The target is N-acetylglutamate synthase from Bacteroidota, or possibly one domain of it.

Target sequence: MEPEINYHNKQFRVVFNSSAGEVDAGLVFTYRQNRHILTCSYAGGTILQGFILGKIDPANGNLDFVYQQINSAGVLSSGTCHSVPKVLPSGKLQLYESWKWTFGRSGKGTSILEEI

Starting minibinder sequence: MREEERERLLRLAREFIEFIRENGNDTDERLLVHKKTGRVYLRFYDEDEDDGYPYRVYELKLSDEGLQANPDAVYSGEDVEKLLDTYEFEEVLQ

Predicted starting complex, target first:
Amino acid sequence: MEPEINYHNKQFRVVFNSSAGEVDAGLVFTYRQNRHILTCSYAGGTILQGFILGKIDPANGNLDFVYQQINSAGVLSSGTCHSVPKVLPSGKLQLYESWKWTFGRSGKGTSILEEI
Amino acid sequence: MREEERERLLRLAREFIEFIRENGNDTDERLLVHKKTGRVYLRFYDEDEDDGYPYRVYELKLSDEGLQANPDAVYSGEDVEKLLDTYEFEEVLQ
């Protein structure tokens, strides 16, 4: 029986994003978990405010979520993301992510987040 | 880079490429190793490049334990073509 991954109050920063030129500095995602529901309110860099609402697969810890945000230029955008956790030797997580824009922007990409 | 660190970096990079492929991102991704320095690069298709070479390249490195990009080593367009035309790179088979 594998331990269930706990996302509650874990903080993540971006360590890879295929969309070059995105502002990653200062952006920290503090995840909240209630049972298998994932939420996050985030802000940093050019993002004035963003939100995540998603679900956690109890079998493997995978995340599937929608996100929406407004940036400093007033652009409203949203997308979806599939996120797969990798447990590092220390017990900290990296998340391998496949994201795509669904409103306000276009395109898709991949990213890696790392627990702080 | 030490050989054992490069091997770990390549293993993590292959895992990331498998993730990309499994999630339907058809990006023609390739792993490249610079023959002299041992540095590892991820190249993939970027259809937004309009200068005739539609690829972007990121140097990959290890954080303490996991995979990350070198934020100071991102290449696109003609710079990628010139970089790769030198025969200084070995492509890592999947």
């Amino acid at each position: 029986m594998e331990p269930e991954i706990n996302y509650h109050n874990k903080q993540f920063r971006v360590v890879f994003n295929s969309s070059a030129g995105e502002v990653d500095a200062g952006l920290v995602f503090t995840y909240r978990q209630n049972r298998h529901i994932l939420t996050c309110s985030y802000a940093g860099g050019t993002i004035l405010q963003g939100f995540i609402l998603g679900k956690i697969d109890p079998a493997n810890g995978n995340l599937d979520f929608v996100y929406q945000q407004i940036n400093s230029a007033g652009v409203l955008s949203s997308g979806t993301c599939h996120s797969v956790p990798k447990v590092l030797p220390s017990g900290k997580l990296q998340l391998y992510e496949s994201w795509k824009w669904t409103f306000g922007r276009s395109g898709k990409g991949t990213s890696i987040l790392e627990e702080i | 880079m030490r050989e054992e660190e490069r091997e770990r970096l390549l293993r993590l990079a292959r895992e990331f490429i498998e993730f990309i492929r499994e999630n339907g991102n058809d990006t023609d991704e390739r792993l490249l190793v610079h023959k002299k320095t041992g540095r590892v690069y991820l190249r993939f298709y970027d259809e937004d490049e309009d200068d005739g070479y539609p690829y972007r390249v990121y140097e990959l490195k290890l954080s303490d334990e996991g995979l990350q990009a070198n934020p100071d080593a991102v290449y696109s367009g003609e710079d990628v073509e010139k970089l790769l035309d030198t025969y200084e790179f070995e492509e890592v088979l999947q």

All structures and binding effects described here are computed, and however plausible, none has been measured.

The first round combines Arg8His, Phe19Leu and Tyr58Arg in the binder, and is predicted to diminish binding sharply. Leu19, in the first helix, still touches target Val84 and Tyr96 but no longer reaches Glu97 and Ser98. On the third strand, Arg58 trades tyrosine's backbone partners, target Ser18 and Ala20, for Asn17. His8 loses only a marginal contact. Removing the aromatic rings probably costs more than a new salt bridge from binder Glu15 to target Lys86 returns.

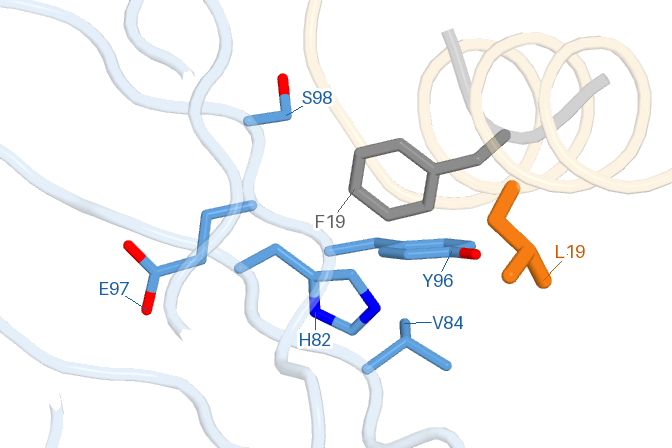
Phe19Leu beside target Val84, Tyr96, Glu97 and Ser98, with the old side chain gray, the new one orange and target residues blue. Dashes in these pictures mark polar contacts in a single prediction; a bond that most other predictions lack is treated as absent in the text.

Phe44Thr, Leu60Tyr and Leu67Tyr together come out far behind in the prediction. The variant has no reliable placement, so only the old contacts can be read: binder Phe44 and Leu60 lie against target Phe16, and Leu67 against Ile112. Adding hydroxyls and reshaping these side chains may spoil a nonpolar fit.

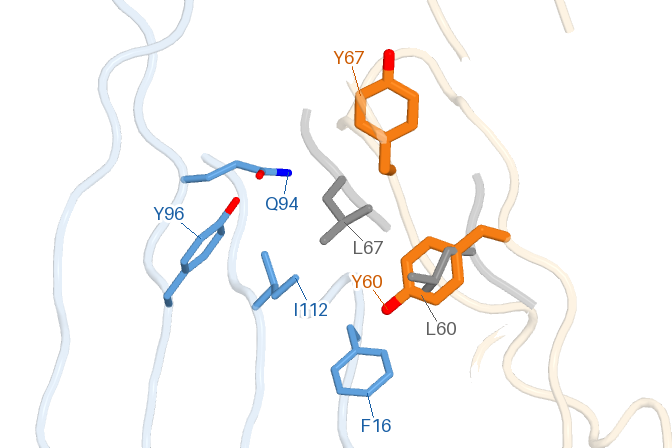
Leu67Tyr and Leu60Tyr, laid onto the earlier pose, with target Phe16, Gln94, Tyr96 and Ile112.

In the third round, Arg56Leu with Ala69Val is expected to reduce affinity greatly, and the binding mode is uncertain. Binder Arg56 ordinarily touches target Ala20, while Ala69, on the fourth strand, pairs its backbone with target Val15 and contacts Phe16. Valine branches close to the backbone and might crowd that pairing, although its effect is not isolated.

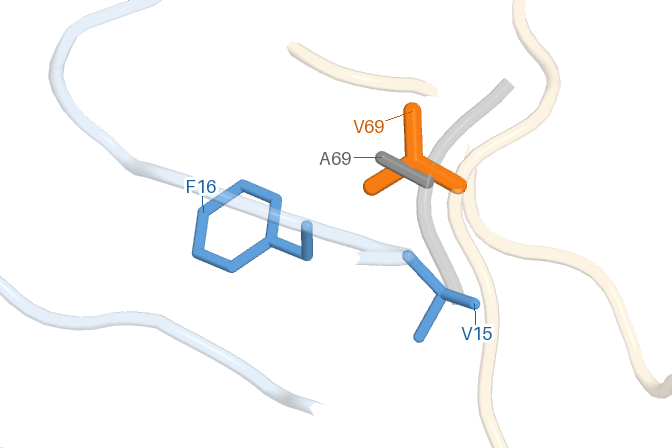
Ala69Val with target Val15 and Phe16.

With Phe19Trp, Tyr58Gln and Gly66Arg, predicted binding is reduced. The binder shifts, and Trp19 leaves target Val84 and Ser98 for Thr110. Gln58 bonds to the backbone of target Val15 but lacks the ring's packing on Phe16 and Ser18, while Arg66 remains peripheral. The larger indole may displace the helix, and the bonds from binder Asn25 to target Ser98 and binder Ser63 to target Glu114 both disappear.

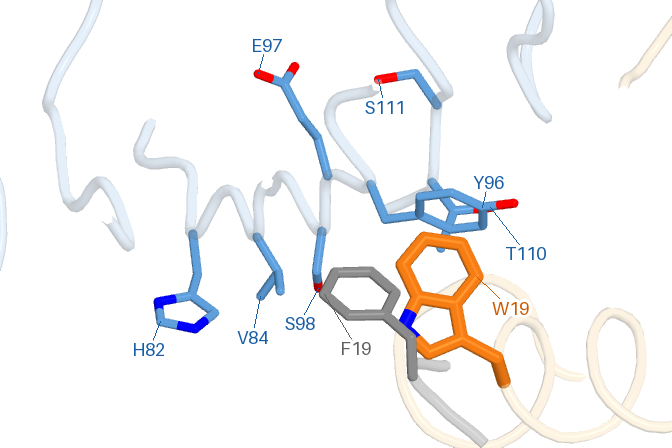
Phe19Trp among target Val84, Tyr96, Ser98 and Thr110.

Phe16Tyr and Leu67Gly bring a large predicted loss, with no dependable model of the complex. In the working design, the binder's Phe16 sits among the target's Phe16, Tyr96, Thr110 and Ile112, where a hydroxyl could be costly to bury. Glycine removes the side chain covering target Ile112 and may loosen the strand that bonds to Gln94. Either could be responsible.

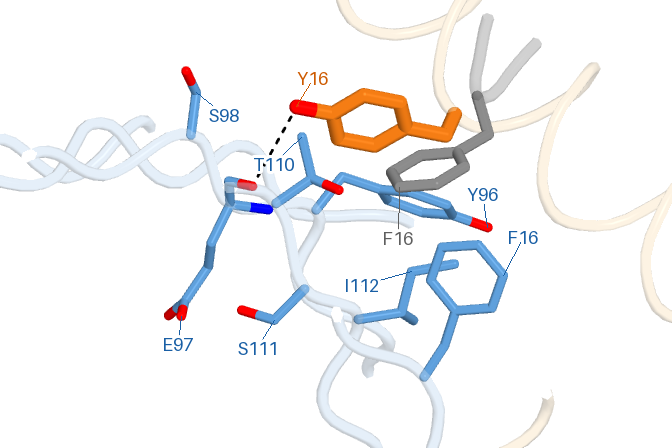
Binder Phe16Tyr with target Phe16, Tyr96, Thr110 and Ile112.

Round six, Arg8Ala with Val74Ala, leaves predicted binding essentially unchanged. Binder Arg8 only grazes target Pro89, and Val74 has no lasting contact, so trimming them takes little from the interface. The starting sequence remains the working design.

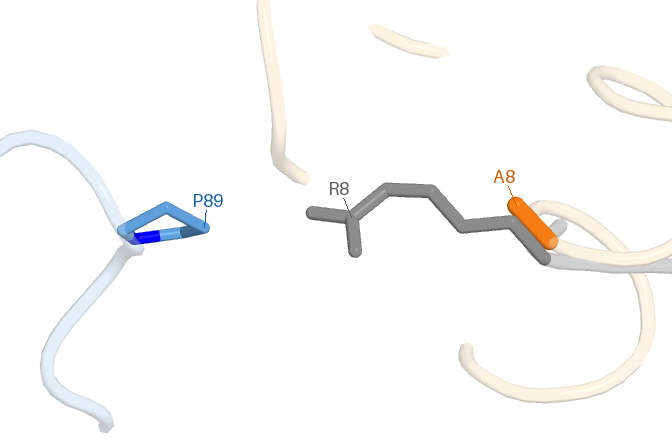
Arg8Ala near target Pro89.

Gly24Gln and Gln68Ala are expected to enhance affinity. Where the loop glycine merely brushed target Lys108, Gln24 hydrogen-bonds to Ser98 and the backbone of Gly109, a role suited to an amide that both donates and accepts. Binder Asn25 gives up Ser98 and bonds through its backbone to target Lys108. Ala68 still touches target Val15, so the reorganized loop is the likelier source of the gain. Both mutations enter the working design.

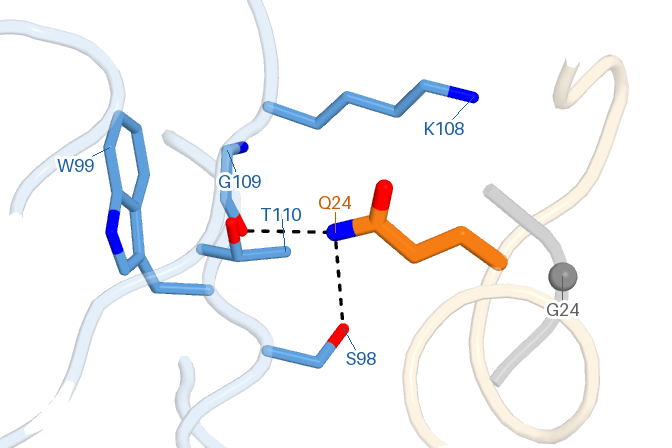
Gly24Gln with target Ser98, Lys108 and Gly109.

The eighth round, Gln24Arg with Phe44Trp and Ser63Ala, comes out behind in the prediction. Arg24 forfeits glutamine's hydrogen bonds and puts a positive charge near target Lys108, which probably repels it. Ala63 cannot maintain serine's bond to target Glu114, and Trp44 exchanges target Thr110 for Gly109.

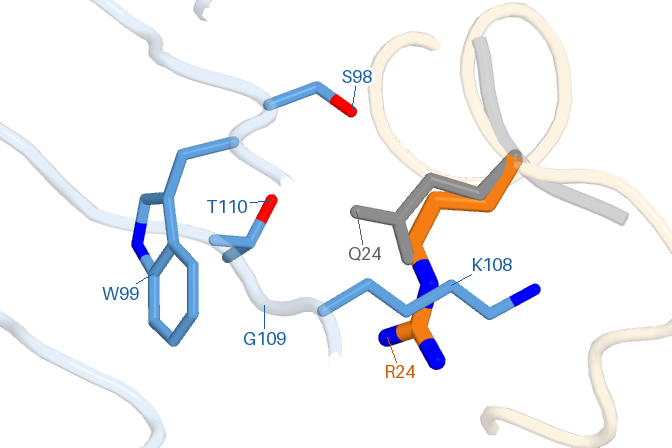
Gln24Arg with target Ser98, Lys108 and Gly109.

Phe44Leu, Tyr58His and Glu65Gly yield a predicted gain. Leu44, on the second strand, now rests on target Phe16, as does binder Leu60. His58 preserves ring packing against target Phe16 and Ser18, though without tyrosine's hydrogen bond. Gly65 relinquishes glutamate's hold on the target's Leu88–Ser90 stretch, but binder Asp64 steps in, touching Leu88 and bonding to Ser90. Smaller side chains may let the sheet settle around target Phe16. All three mutations are carried forward.

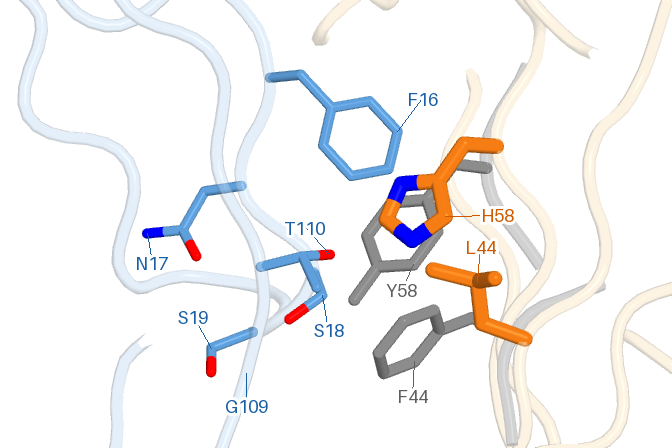
Tyr58His and Phe44Leu with target Phe16, Ser18 and Thr110.

Asp64His with Ala69Leu is predicted to diminish binding. His64 leaves target Leu88 and Ser90 and hydrogen-bonds to Glu114 instead. Leu69 retains alanine's backbone pairing with target Val15 and its contact with Phe16, so the extra bulk finds no new partner. The contacts do not establish which mutation is at fault.

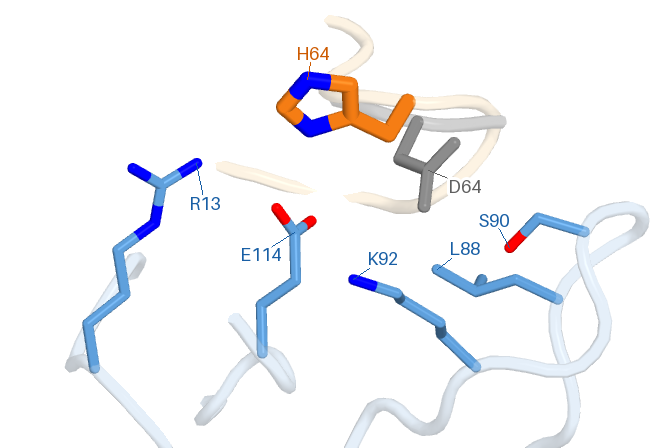
Asp64His with target Leu88, Ser90 and Glu114.

In round eleven, predicted binding is improved by Arg56Ile, Ala69Gln and Val80Ala. Gln69 keeps the strand pairing, extends to target Val23 and hydrogen-bonds to the backbone of Asn17, which neither valine nor leucine could do with its side chain. Ile56 lies against target Ser19, and binder His58 takes over arginine's bond to the backbone of target Ser18. Ala80 makes no lasting contact. The new amide plausibly contributes most, and the set joins the working design.

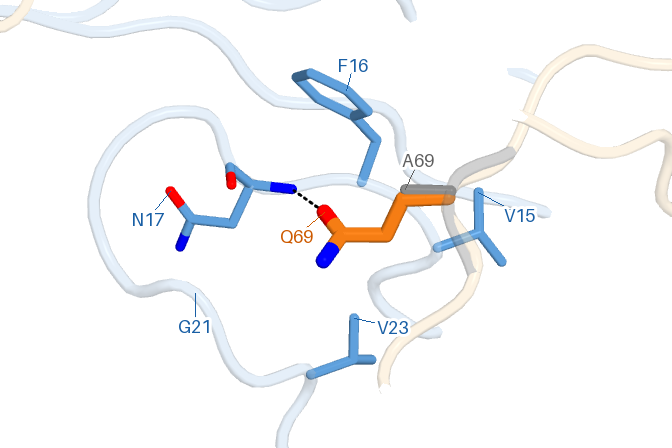
Ala69Gln with target Val15, Phe16, Asn17 and Val23.

Asn25Leu, Leu67Phe and Val74Met are expected to reduce affinity. Leu25 touches target Lys108 but loses the backbone bond to it, and Met74 reaches target Ala20. Phe67 keeps leucine's contacts with target Gln94 and Ile112, yet nearby, binder Ser63 separates from target Arg13 and binder Asp64 from target Leu88. The larger ring may be nudging this edge of the binder away.

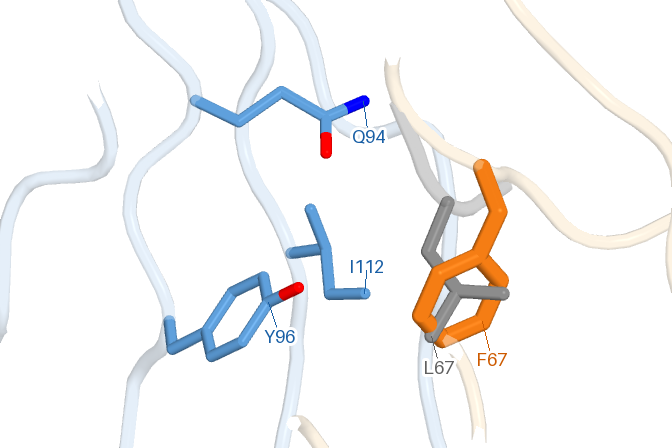
Leu67Phe with target Gln94, Tyr96 and Ile112.

Arg8Lys, Ile20Ser and Asn25Gly come out about level in the prediction and are not retained. Ser20 has only a faint hold on target Thr110, which isoleucine covered, and neither Lys8 nor Gly25 keeps a persistent contact. Neighboring residues appear to compensate: binder Gln24 assumes the backbone bond to target Lys108, and binder Asn23 meets target Ser98.

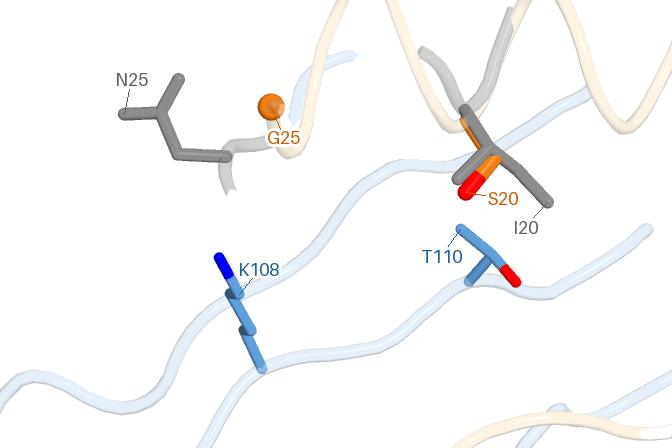
Ile20Ser and Asn25Gly with target Lys108 and Thr110.

Predicted binding is largely unchanged by Ile56Lys and Asp64Asn, and the working design stands. Lys56 touches target Ser19 as isoleucine does. Asn64 switches from target Leu88 and Ser90 to Glu114, just as histidine did in round ten, so that switch alone is unlikely to explain the earlier loss.

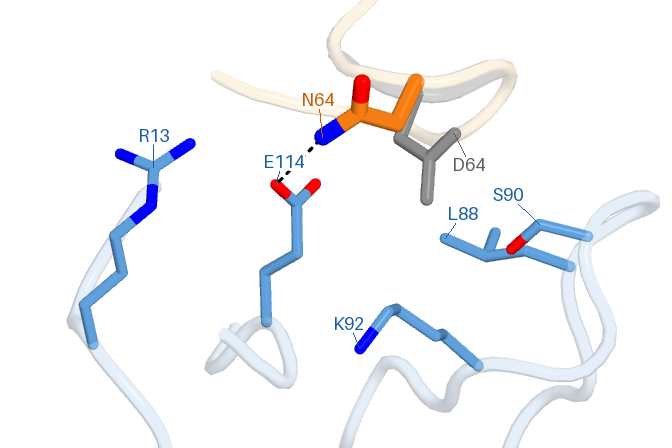
Asp64Asn with target Leu88, Ser90 and Glu114.

Round fifteen introduces Phe16Val, Gln24Arg and His58Phe, for a large predicted loss. Val16 keeps target Tyr96 but falls short of Phe16, Thr110 and Ile112, probably leaving a gap in the nonpolar core. Arg24 again lacks glutamine's hydrogen bonds. Phe58 slides off target Phe16 and has no polar group to offer the backbone of Ser18.

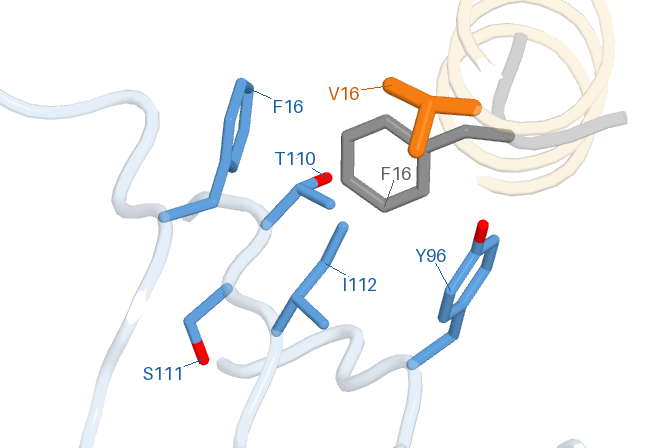
Binder Phe16Val with target Phe16, Tyr96, Thr110 and Ile112.

Asp64Tyr and Ala68Leu come out behind in the prediction. Tyr64 only skims target Leu88 and Pro89, without aspartate's bond to Ser90, and Leu68 touches target Val15 as alanine does. Binder Ser63 also loses its bonds to target Arg13 and Glu114. Since asparagine is tolerated at binder position 64 while both ring-bearing variants fall behind, this loop may prefer a small side chain.

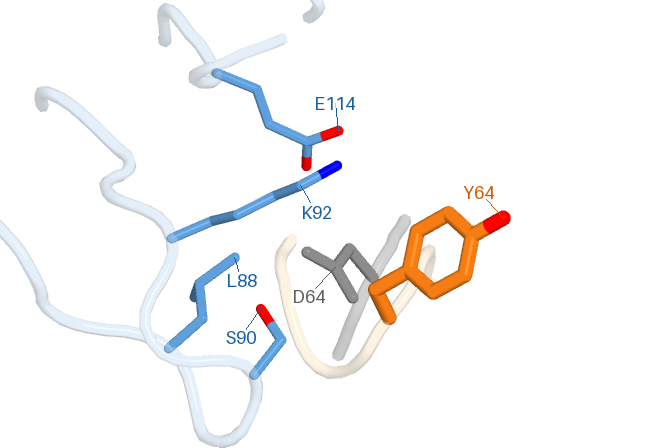
Asp64Tyr with target Leu88, Ser90 and Glu114.

The best design overall comes from round eleven and carries Gly24Gln, Phe44Leu, Arg56Ile, Tyr58His, Glu65Gly, Gln68Ala, Ala69Gln and Val80Ala. Its interface is modelled with confidence, and it is predicted to bind far better than the starting design.

Final sequence: MREEERERLLRLAREFIEFIRENQNDTDERLLVHKKTGRVYLRLYDEDEDDGYPYIVHELKLSDGGLAQNPDAVYSGEDAEKLLDTYEFEEVLQ

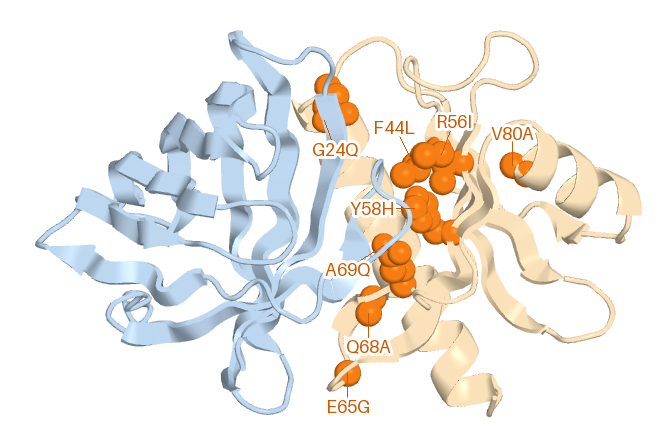
The final complex, with the target pale blue, the binder pale orange and side chains that differ from the start as orange spheres.

The predictions favor a close nonpolar fit on the target's sheet, although grouped mutations make each single preference an inference. Phenylalanines at binder positions 16 and 19 cover the surface around target Tyr96, leucines at 42, 44 and 60 gather on target Phe16, and leucine at 67 covers target Ile112. The binder's fourth strand anchors this fit through backbone bonds to target Val15 and Gln94.

Around that core, the predictions favor polar side chains that reach a definite partner: binder Gln24 for target Ser98 and Gly109, Gln69 for the backbone of target Asn17, Ser63 for target Arg13 and Glu114, and at 58 a ring that can both pack and hydrogen-bond at target Ser18. Binder positions 8, 20 and 56 appear more forgiving. The predictions argue against resizing the core phenylalanines, placing positive charge beside target Lys108, putting rings at binder positions 64 or 67, and adding purely nonpolar bulk at 68 or 69.